The target is S100-B from Osmeridae, the smelt family.

Target sequence: MTDLENSLATIIDVFHKHAEKEGDKHKLKKSELKDLINDELPNLVGQVKDQATMDSLMESLDSDGDSECDFQEFMTFITMVAVCCHEFFEHHEDE

Starting nanobody, numbered sequentially along the chain: EVQLVESGGGVVQPGGSLRLSCVASRISSSILLMAWYRQTPGNQRDWLATIDILGFALYADSVKGRFTVSRDNAKNTVYLQMNSLRPEDTALYYCRDLMTHYWGQGTLVTVSS

Modelled complex:
């Protein structure tokens, strides 16, 4: 397994670890996504405590309005974090 | 299609403060990831700060400590608070949606006595 392949497997494992806690084991509830962010991304995102913030995030990710985050929507969130970090990196390395 | 409109630009003296706004419209949900840039004549657009929907922000070294980015998701608005302004901060300031690559039209900030 290459580093990229291991990284993708880890992302998938983290999603399922948090999704299987309650309800539909293939989707993240708002509370499960909040816990995932706080437990898995404390250095890149920080701590999310505000309910209105989580409401806004879920509304922006939840394209079908079921108030849960499927894997594809989760990957949109991961993309947001990655682009944020990449933009910072680009301006400290290459301009 | 999302539309971004900057406002709050103007003329201010050195040492002064100014708050820019970027309102996102023609969209029913909050912008996931937004950044502020500025441009002076003859130069590339310089990245200043990025803020995500969770309120997490990153800053360029050139403005860290003087500029603060914030957002009000209910108003679909992102702000740039600029303090301790210097003549070299004179520029056209842009917001950009980093998920869709759309730019606003820009708002002019002039710092002069």
């Amino acid at each position: 397994m290459t580093d990229l392949e291991n990284s993708l497997a880890t992302i998938i494992d983290v999603f399922h670890k948090h999704a299987e806690k309650e309800g539909d084991k293939h989707k993240l509830k708002k509370s499960e996504l909040k816990d995932l962010i706080n437990d898995e991304l404390p250095n890149l995102v920080g701590q999310v405590k505000d309910q209105a913030t989580m409401d806004s995030l879920m509304e922006s990710l939840d394209s079908d309005g079921d108030s849960e985050c499927d894997f594809q929507e989760f990957m949109t969130f991961i993309t947001m974090v990655a682009v944020c970090c990449h933009e910072f990196f680009e301006h400290h390395e290459d301009e | 299609e999302v539309q971004l409109v900057e406002s709050g630009g103007g003329v201010v003296q050195p040492g002064g403060s100014l708050r820019l706004s970027c309102v996102a419209s023609r969209i029913s949900s909050s912008i996931l990831l937004m950044a502020w840039y500025r441009q002076t004549p003859g130069n590339q657009r310089d990245w200043l700060a990025t803020i995500d929907i969770l309120g997490f922000a990153l800053y360029a070294d050139s403005v860290k400590g003087r500029f603060t980015v914030s957002r009000d998701n209910a108003k679909n608005t992102v702000y740039l608070q600029m303090n301790s302004l210097r003549p070299e901060d004179t520029a056209l300031y842009y917001c950009r949606d980093l998920m869709t690559h759309y730019w606003g039209q820009g708002t002019l900030v002039t710092v002069s006595s």

All structures and binding effects here are predictions from modelled interfaces, and none is a measurement.

The first variant, D52->M in the nanobody's CDR2, is expected to hurt. D52 rests against the target's M80, and methionine reaches V45 and C84 as well. That looks like a good match for a nonpolar patch, but the binder's S30 loses its backbone hydrogen bond to target S60, which may outweigh the added packing.

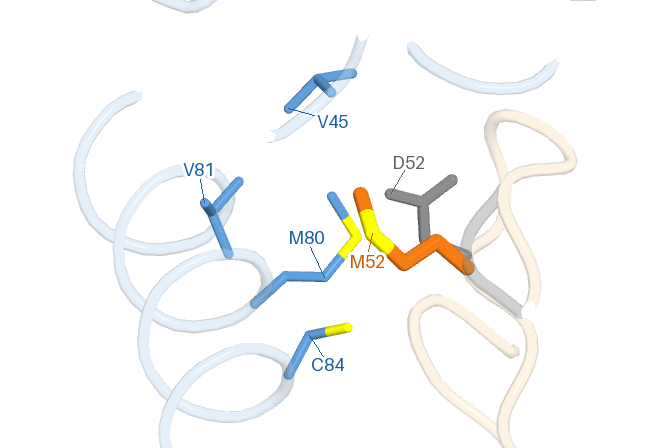
D52->M beside target V45, M80, V81 and C84, with the old side chain gray, the new one orange and target residues blue. Dashes in these pictures mark polar contacts in a single prediction; the discussion ignores those that don't recur across predictions.

Combining M34->L, F56->L and M99->F in CDR1, CDR2 and CDR3 makes the nanobody far less likely to bind, by the model. In the starting design, M34 has no steady target contact, F56 touches the target's V45, and M99 lies against its T79 and M80. The variant cannot be placed reliably, so no single replacement can be blamed.

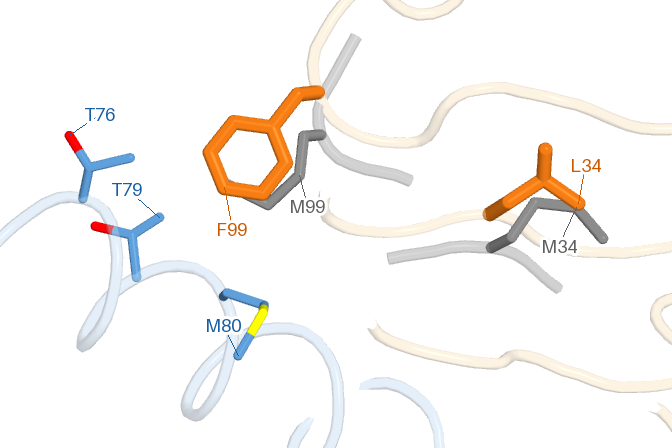
M99->F and M34->L, with target T76, T79 and M80.

L98->S in CDR3 is expected to help. Leucine packs against the target's V83, whereas serine hydrogen bonds to its E87. The binder's T50 also gains a hydrogen bond to E87, and R96 a salt bridge. A small polar side chain probably lets these partners gather around the carboxylate. This variant becomes the parent, the design on which further replacements are made.

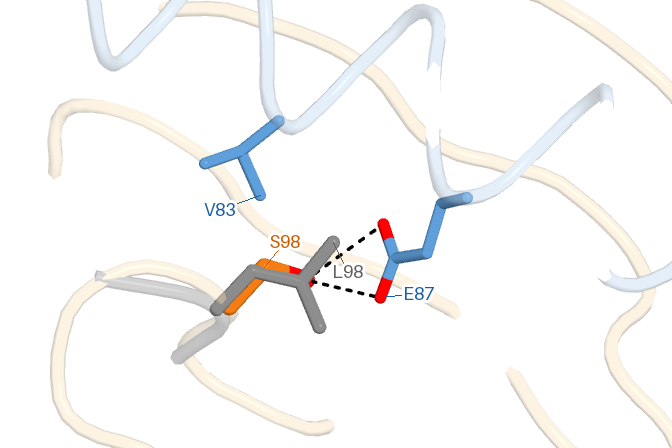
L98->S near target V83 and E87.

With D52->M, S98->T and H101->G together, binding is less likely, by the model. M52 touches target M80, V81 and C84, but T98 only grazes V83 and E87, without serine's hydrogen bond. Position 101 has no steady contact either way. In CDR1, S29 and S30 lose their hold on target E59 and S60. Either loss could contribute.

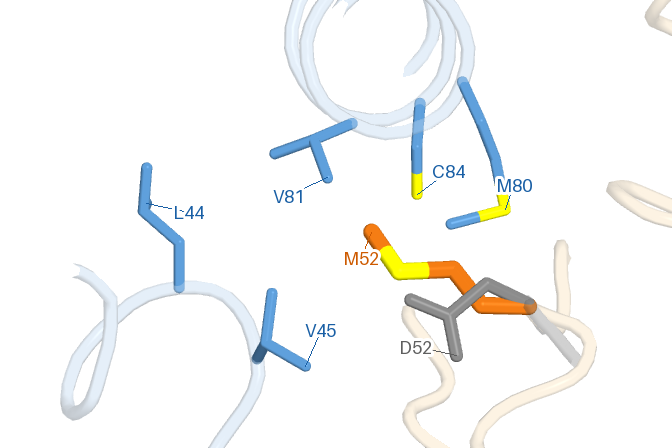
D52->M with target L44, V45, M80, V81 and C84.

L54->S in CDR2 is expected to hurt badly. Leucine sits in a largely hydrophobic pocket formed by the target's I37, V45, V48, T53, L57 and F77. Serine only brushes V45 and T53, and the binder's I53 loses contact with target M80. Serine is presumably too small and polar to fill this pocket.

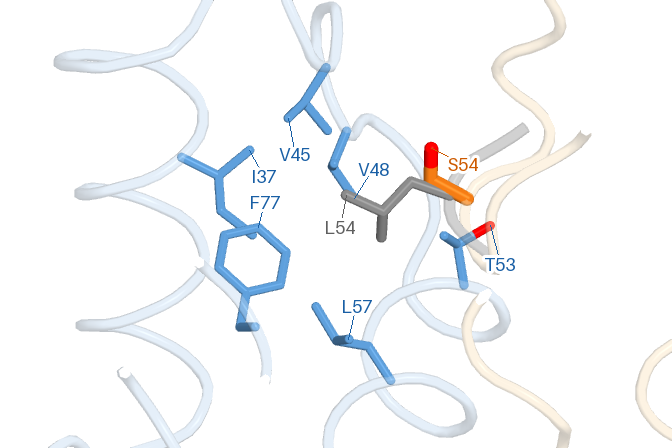
L54->S among target I37, V45, V48, T53, L57 and F77.

Two positions along, F56->G makes binding less likely, by the model. The ring covers L44 and V45 in a target loop, and glycine makes no steady contact. Binder W47, T50 and L54 also lose some packing. A new hydrogen bond from framework N73 to target S56 apparently cannot make up for the lost nonpolar surface.

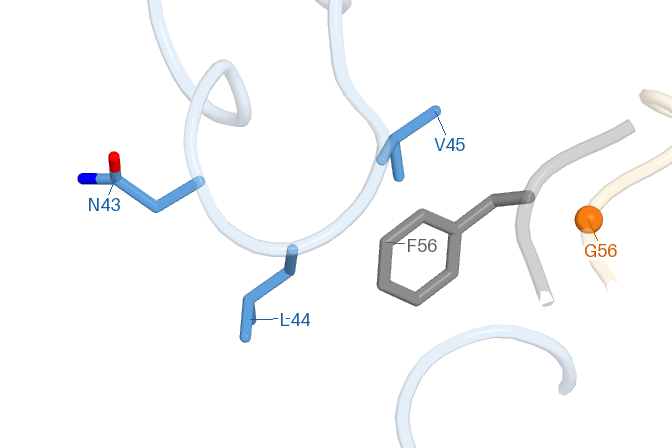
F56->G beside target N43, L44 and V45.

I53->L, also in CDR2, is expected to hurt a great deal. Both isomers touch the target's S56 and L57, but leucine misses M80, and the binder's L32 comes away from target S60. Isoleucine's branch near the backbone may suit this space better, though the contact changes are modest for so large an effect.

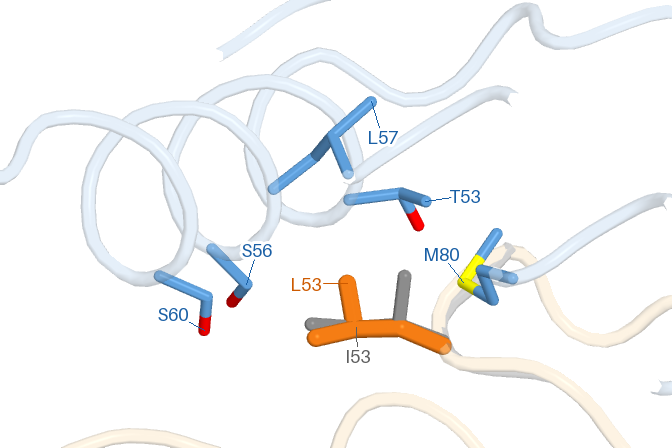
I53->L with target T53, S56, L57, S60 and M80.

The opposite exchange in CDR1, L33->I, is expected to hurt. Both side chains meet the target's M80, V83 and C84, and the only loss is between binder T50 and target C84. Shape may matter here, but the contacts explain little.

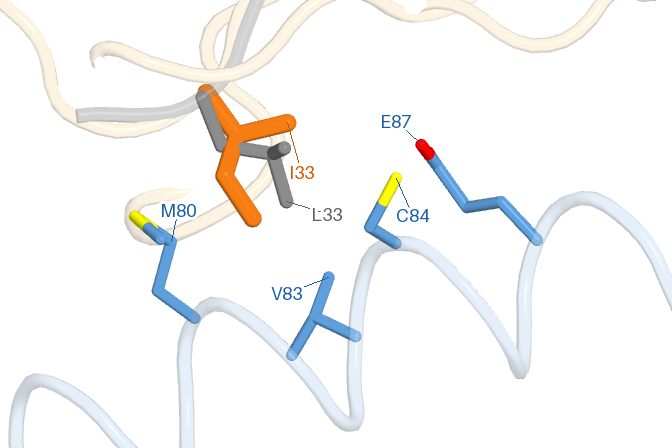
L33->I against target M80, V83, C84 and E87.

The S98->Y variant is much less likely to bind, by the model. Serine hydrogen bonds to target E87, while the tyrosine version has no dependable binding pose. The hydroxyl remains, but the ring is plausibly too bulky for this spot.

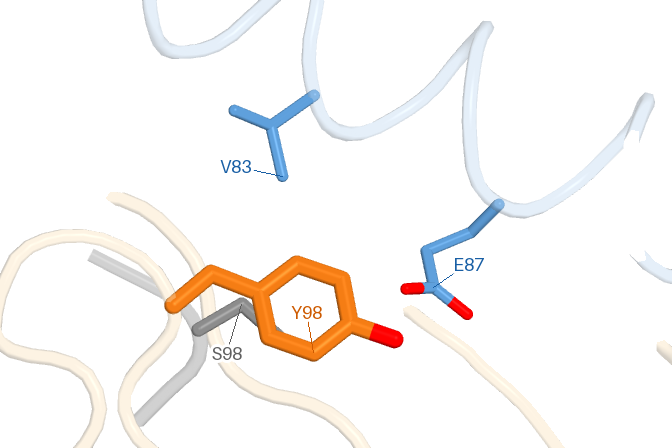
S98->Y near target V83 and E87.

D52->V is expected to hurt severely. Aspartate touches target M80, and with valine the model finds no convincing complex. Branching close to the backbone might disturb CDR2, although there are no contacts to check this against.

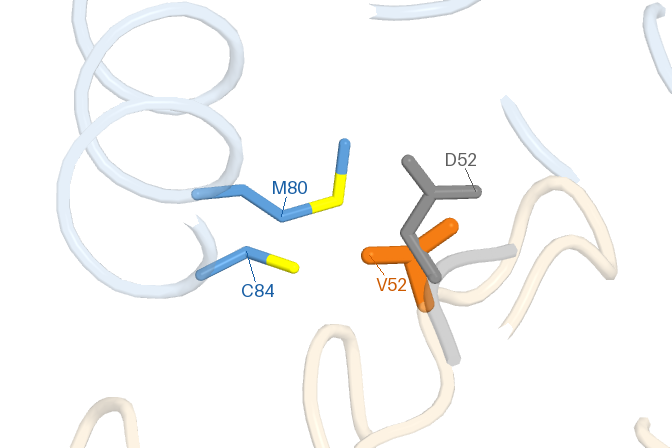
D52->V beside target M80 and C84.

S30->Q in CDR1 is expected to make little difference. Glutamine keeps the backbone hydrogen bond to target S60, adds another hydrogen bond to it and touches target S56, while binder S29 loses contact with target E59. The extra contacts bring no clear gain, so the parent keeps serine.

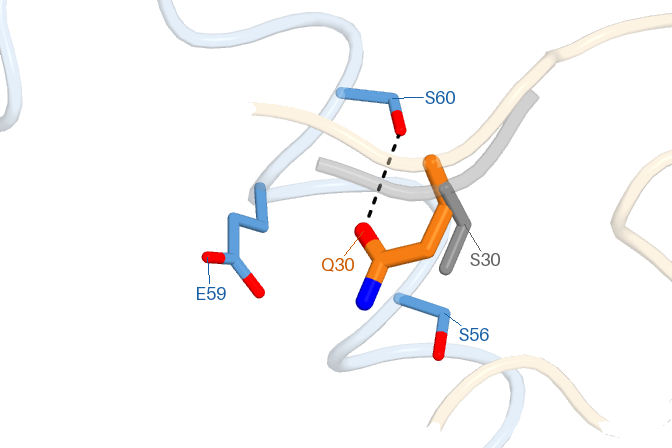
S30->Q with target S56, E59 and S60.

A variant carrying S30->G, L32->V and L58->F is far less likely to bind, by the model. In the parent, S30 bonds to target S60, L32 packs against target S60, L61 and M80, and L58 in CDR2 meets target C84 and F88. No reliable pose emerges, so the effects of trimming CDR1 and enlarging residue 58 cannot be separated.

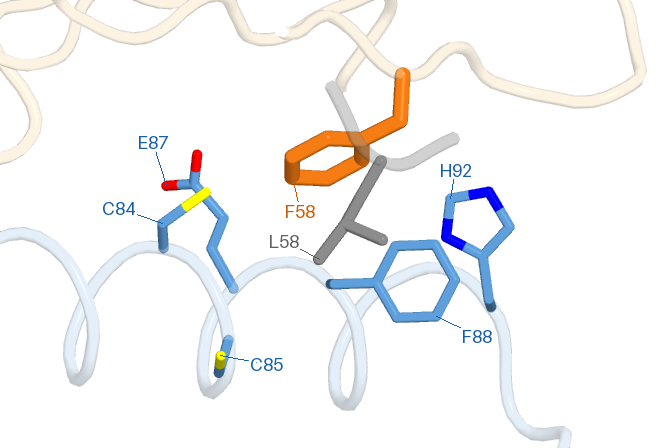
L58->F near target C84, E87, F88 and H92.

T50->V in CDR2 is expected to help. Valine trades threonine's hydroxyl for a methyl, keeping the contact with target C84 but giving up a hydrogen bond to E87. The binder's framework W47 now bonds to E87 instead. Nonpolar packing beside the cysteine likely pays off because the glutamate has other partners. The new parent carries V50 and S98.

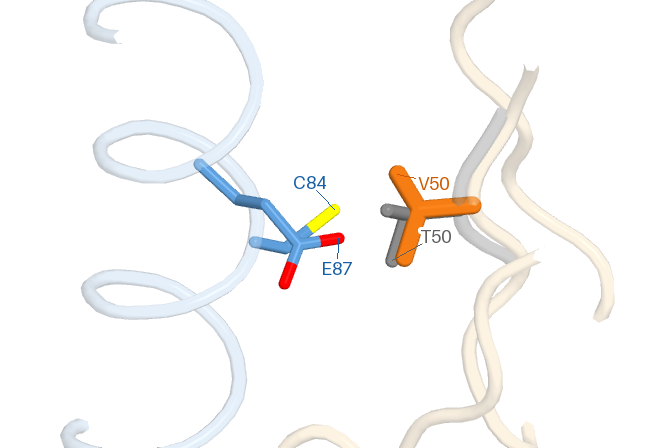
T50->V beside target C84 and E87.

M99->T in CDR3 leaves the nanobody much less likely to bind, by the model. Methionine lies against the target's T79 and M80, while threonine makes no steady contact. This position seems to need a long, flexible side chain to reach the helix.

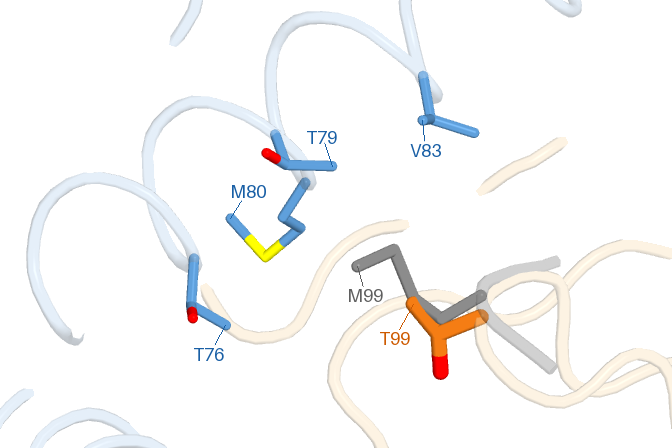
M99->T with target T76, T79, M80 and V83.

Together, S29->E, L33->V and S98->R are expected to hurt. E29 touches target S60 as serine does, and R98 forms a salt bridge to target E87. V33 keeps M80 but loses the target's V83 and C84. Binder Y37 and V50 gain contacts with E87, and L54 with M80. The shorter residue 33 is a plausible cause, but it is not tested alone.

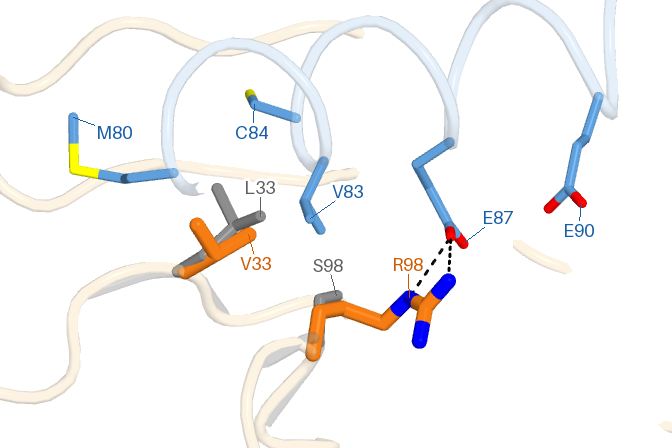
L33->V and S98->R with target M80, V83, C84, E87 and E90.

With I31->P, D52->M and L58->R, the nanobody is more likely to bind, by the model. Position 31 in CDR1 has no steady contact before or after, though proline might stiffen the loop. M52 extends from target M80 to V45 and C84. R58 keeps leucine's contact with target F88 and adds a hydrogen bond to the backbone of L44. Binder F56 gains target G46, while L54 loses I37 and V45, and W47 loses some packing on E87.

D52->M is unfavorable alone in the starting design, so it may depend on its surroundings, or the other replacements may carry it. Unlike in the earlier M52 variants, binder S30 keeps its bond to target S60. All three replacements pass into the parent.

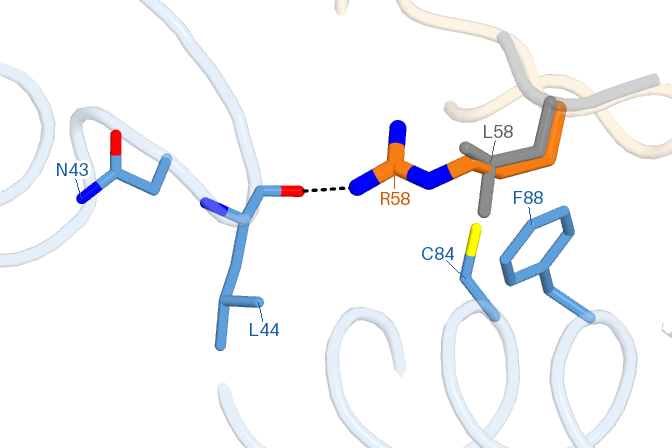
L58->R near target N43, L44, C84 and F88.

S30->T leaves binding about as likely as before, by the model. The backbone hydrogen bond to target S60 persists, as it does with glutamine, which may explain the tolerance. Binder M99 gains target V83, while S29 and L32 lose E59 and S60, respectively. Serine stays.

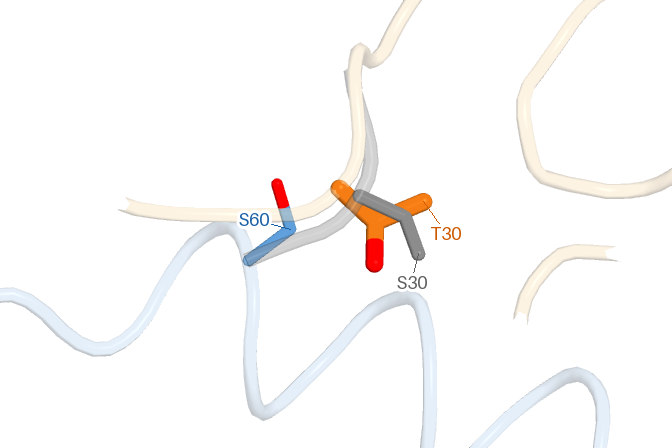
S30->T beside target S60.

The best design carries I31->P, T50->V, D52->M, L58->R and L98->S. It has a confidently modelled interface and is predicted to be far more likely to bind than the starting nanobody.

Final sequence: EVQLVESGGGVVQPGGSLRLSCVASRISSSPLLMAWYRQTPGNQRDWLAVIMILGFARYADSVKGRFTVSRDNAKNTVYLQMNSLRPEDTALYYCRDSMTHYWGQGTLVTVSS

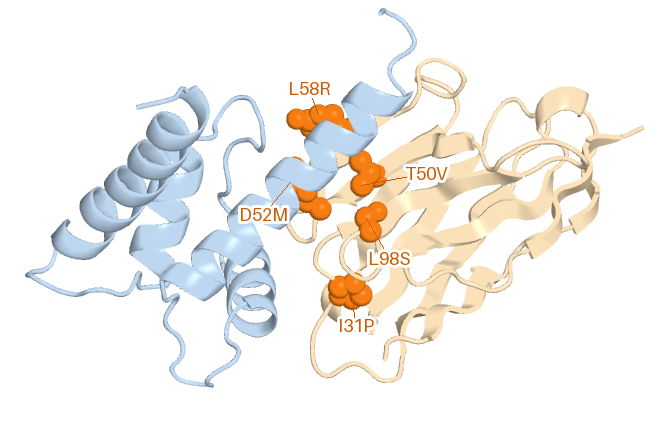
The final complex, with the target pale blue, the binder pale orange and side chains that differ from the start as orange spheres.

The predictions favor a binder with well-fitted hydrophobic side chains at its center. Binder L54 fills the pocket around target V48, L57 and F77, with I53 beside it and F56 covering target V45. Binder L32, L33, V50 and M99 cover the target helix from T79 to C84. Target E87 suits polar partners, here W47, R96 and the small S98, while binder residue 30 holds target S60 through its backbone and accepts serine, threonine or glutamine. M52 and R58 are supported only as a set with P31.

The changes to avoid, by the model, are shrinking binder residues 54, 56 or 99, swapping leucine and isoleucine at 33 or 53, and placing valine at 52 or tyrosine at 98.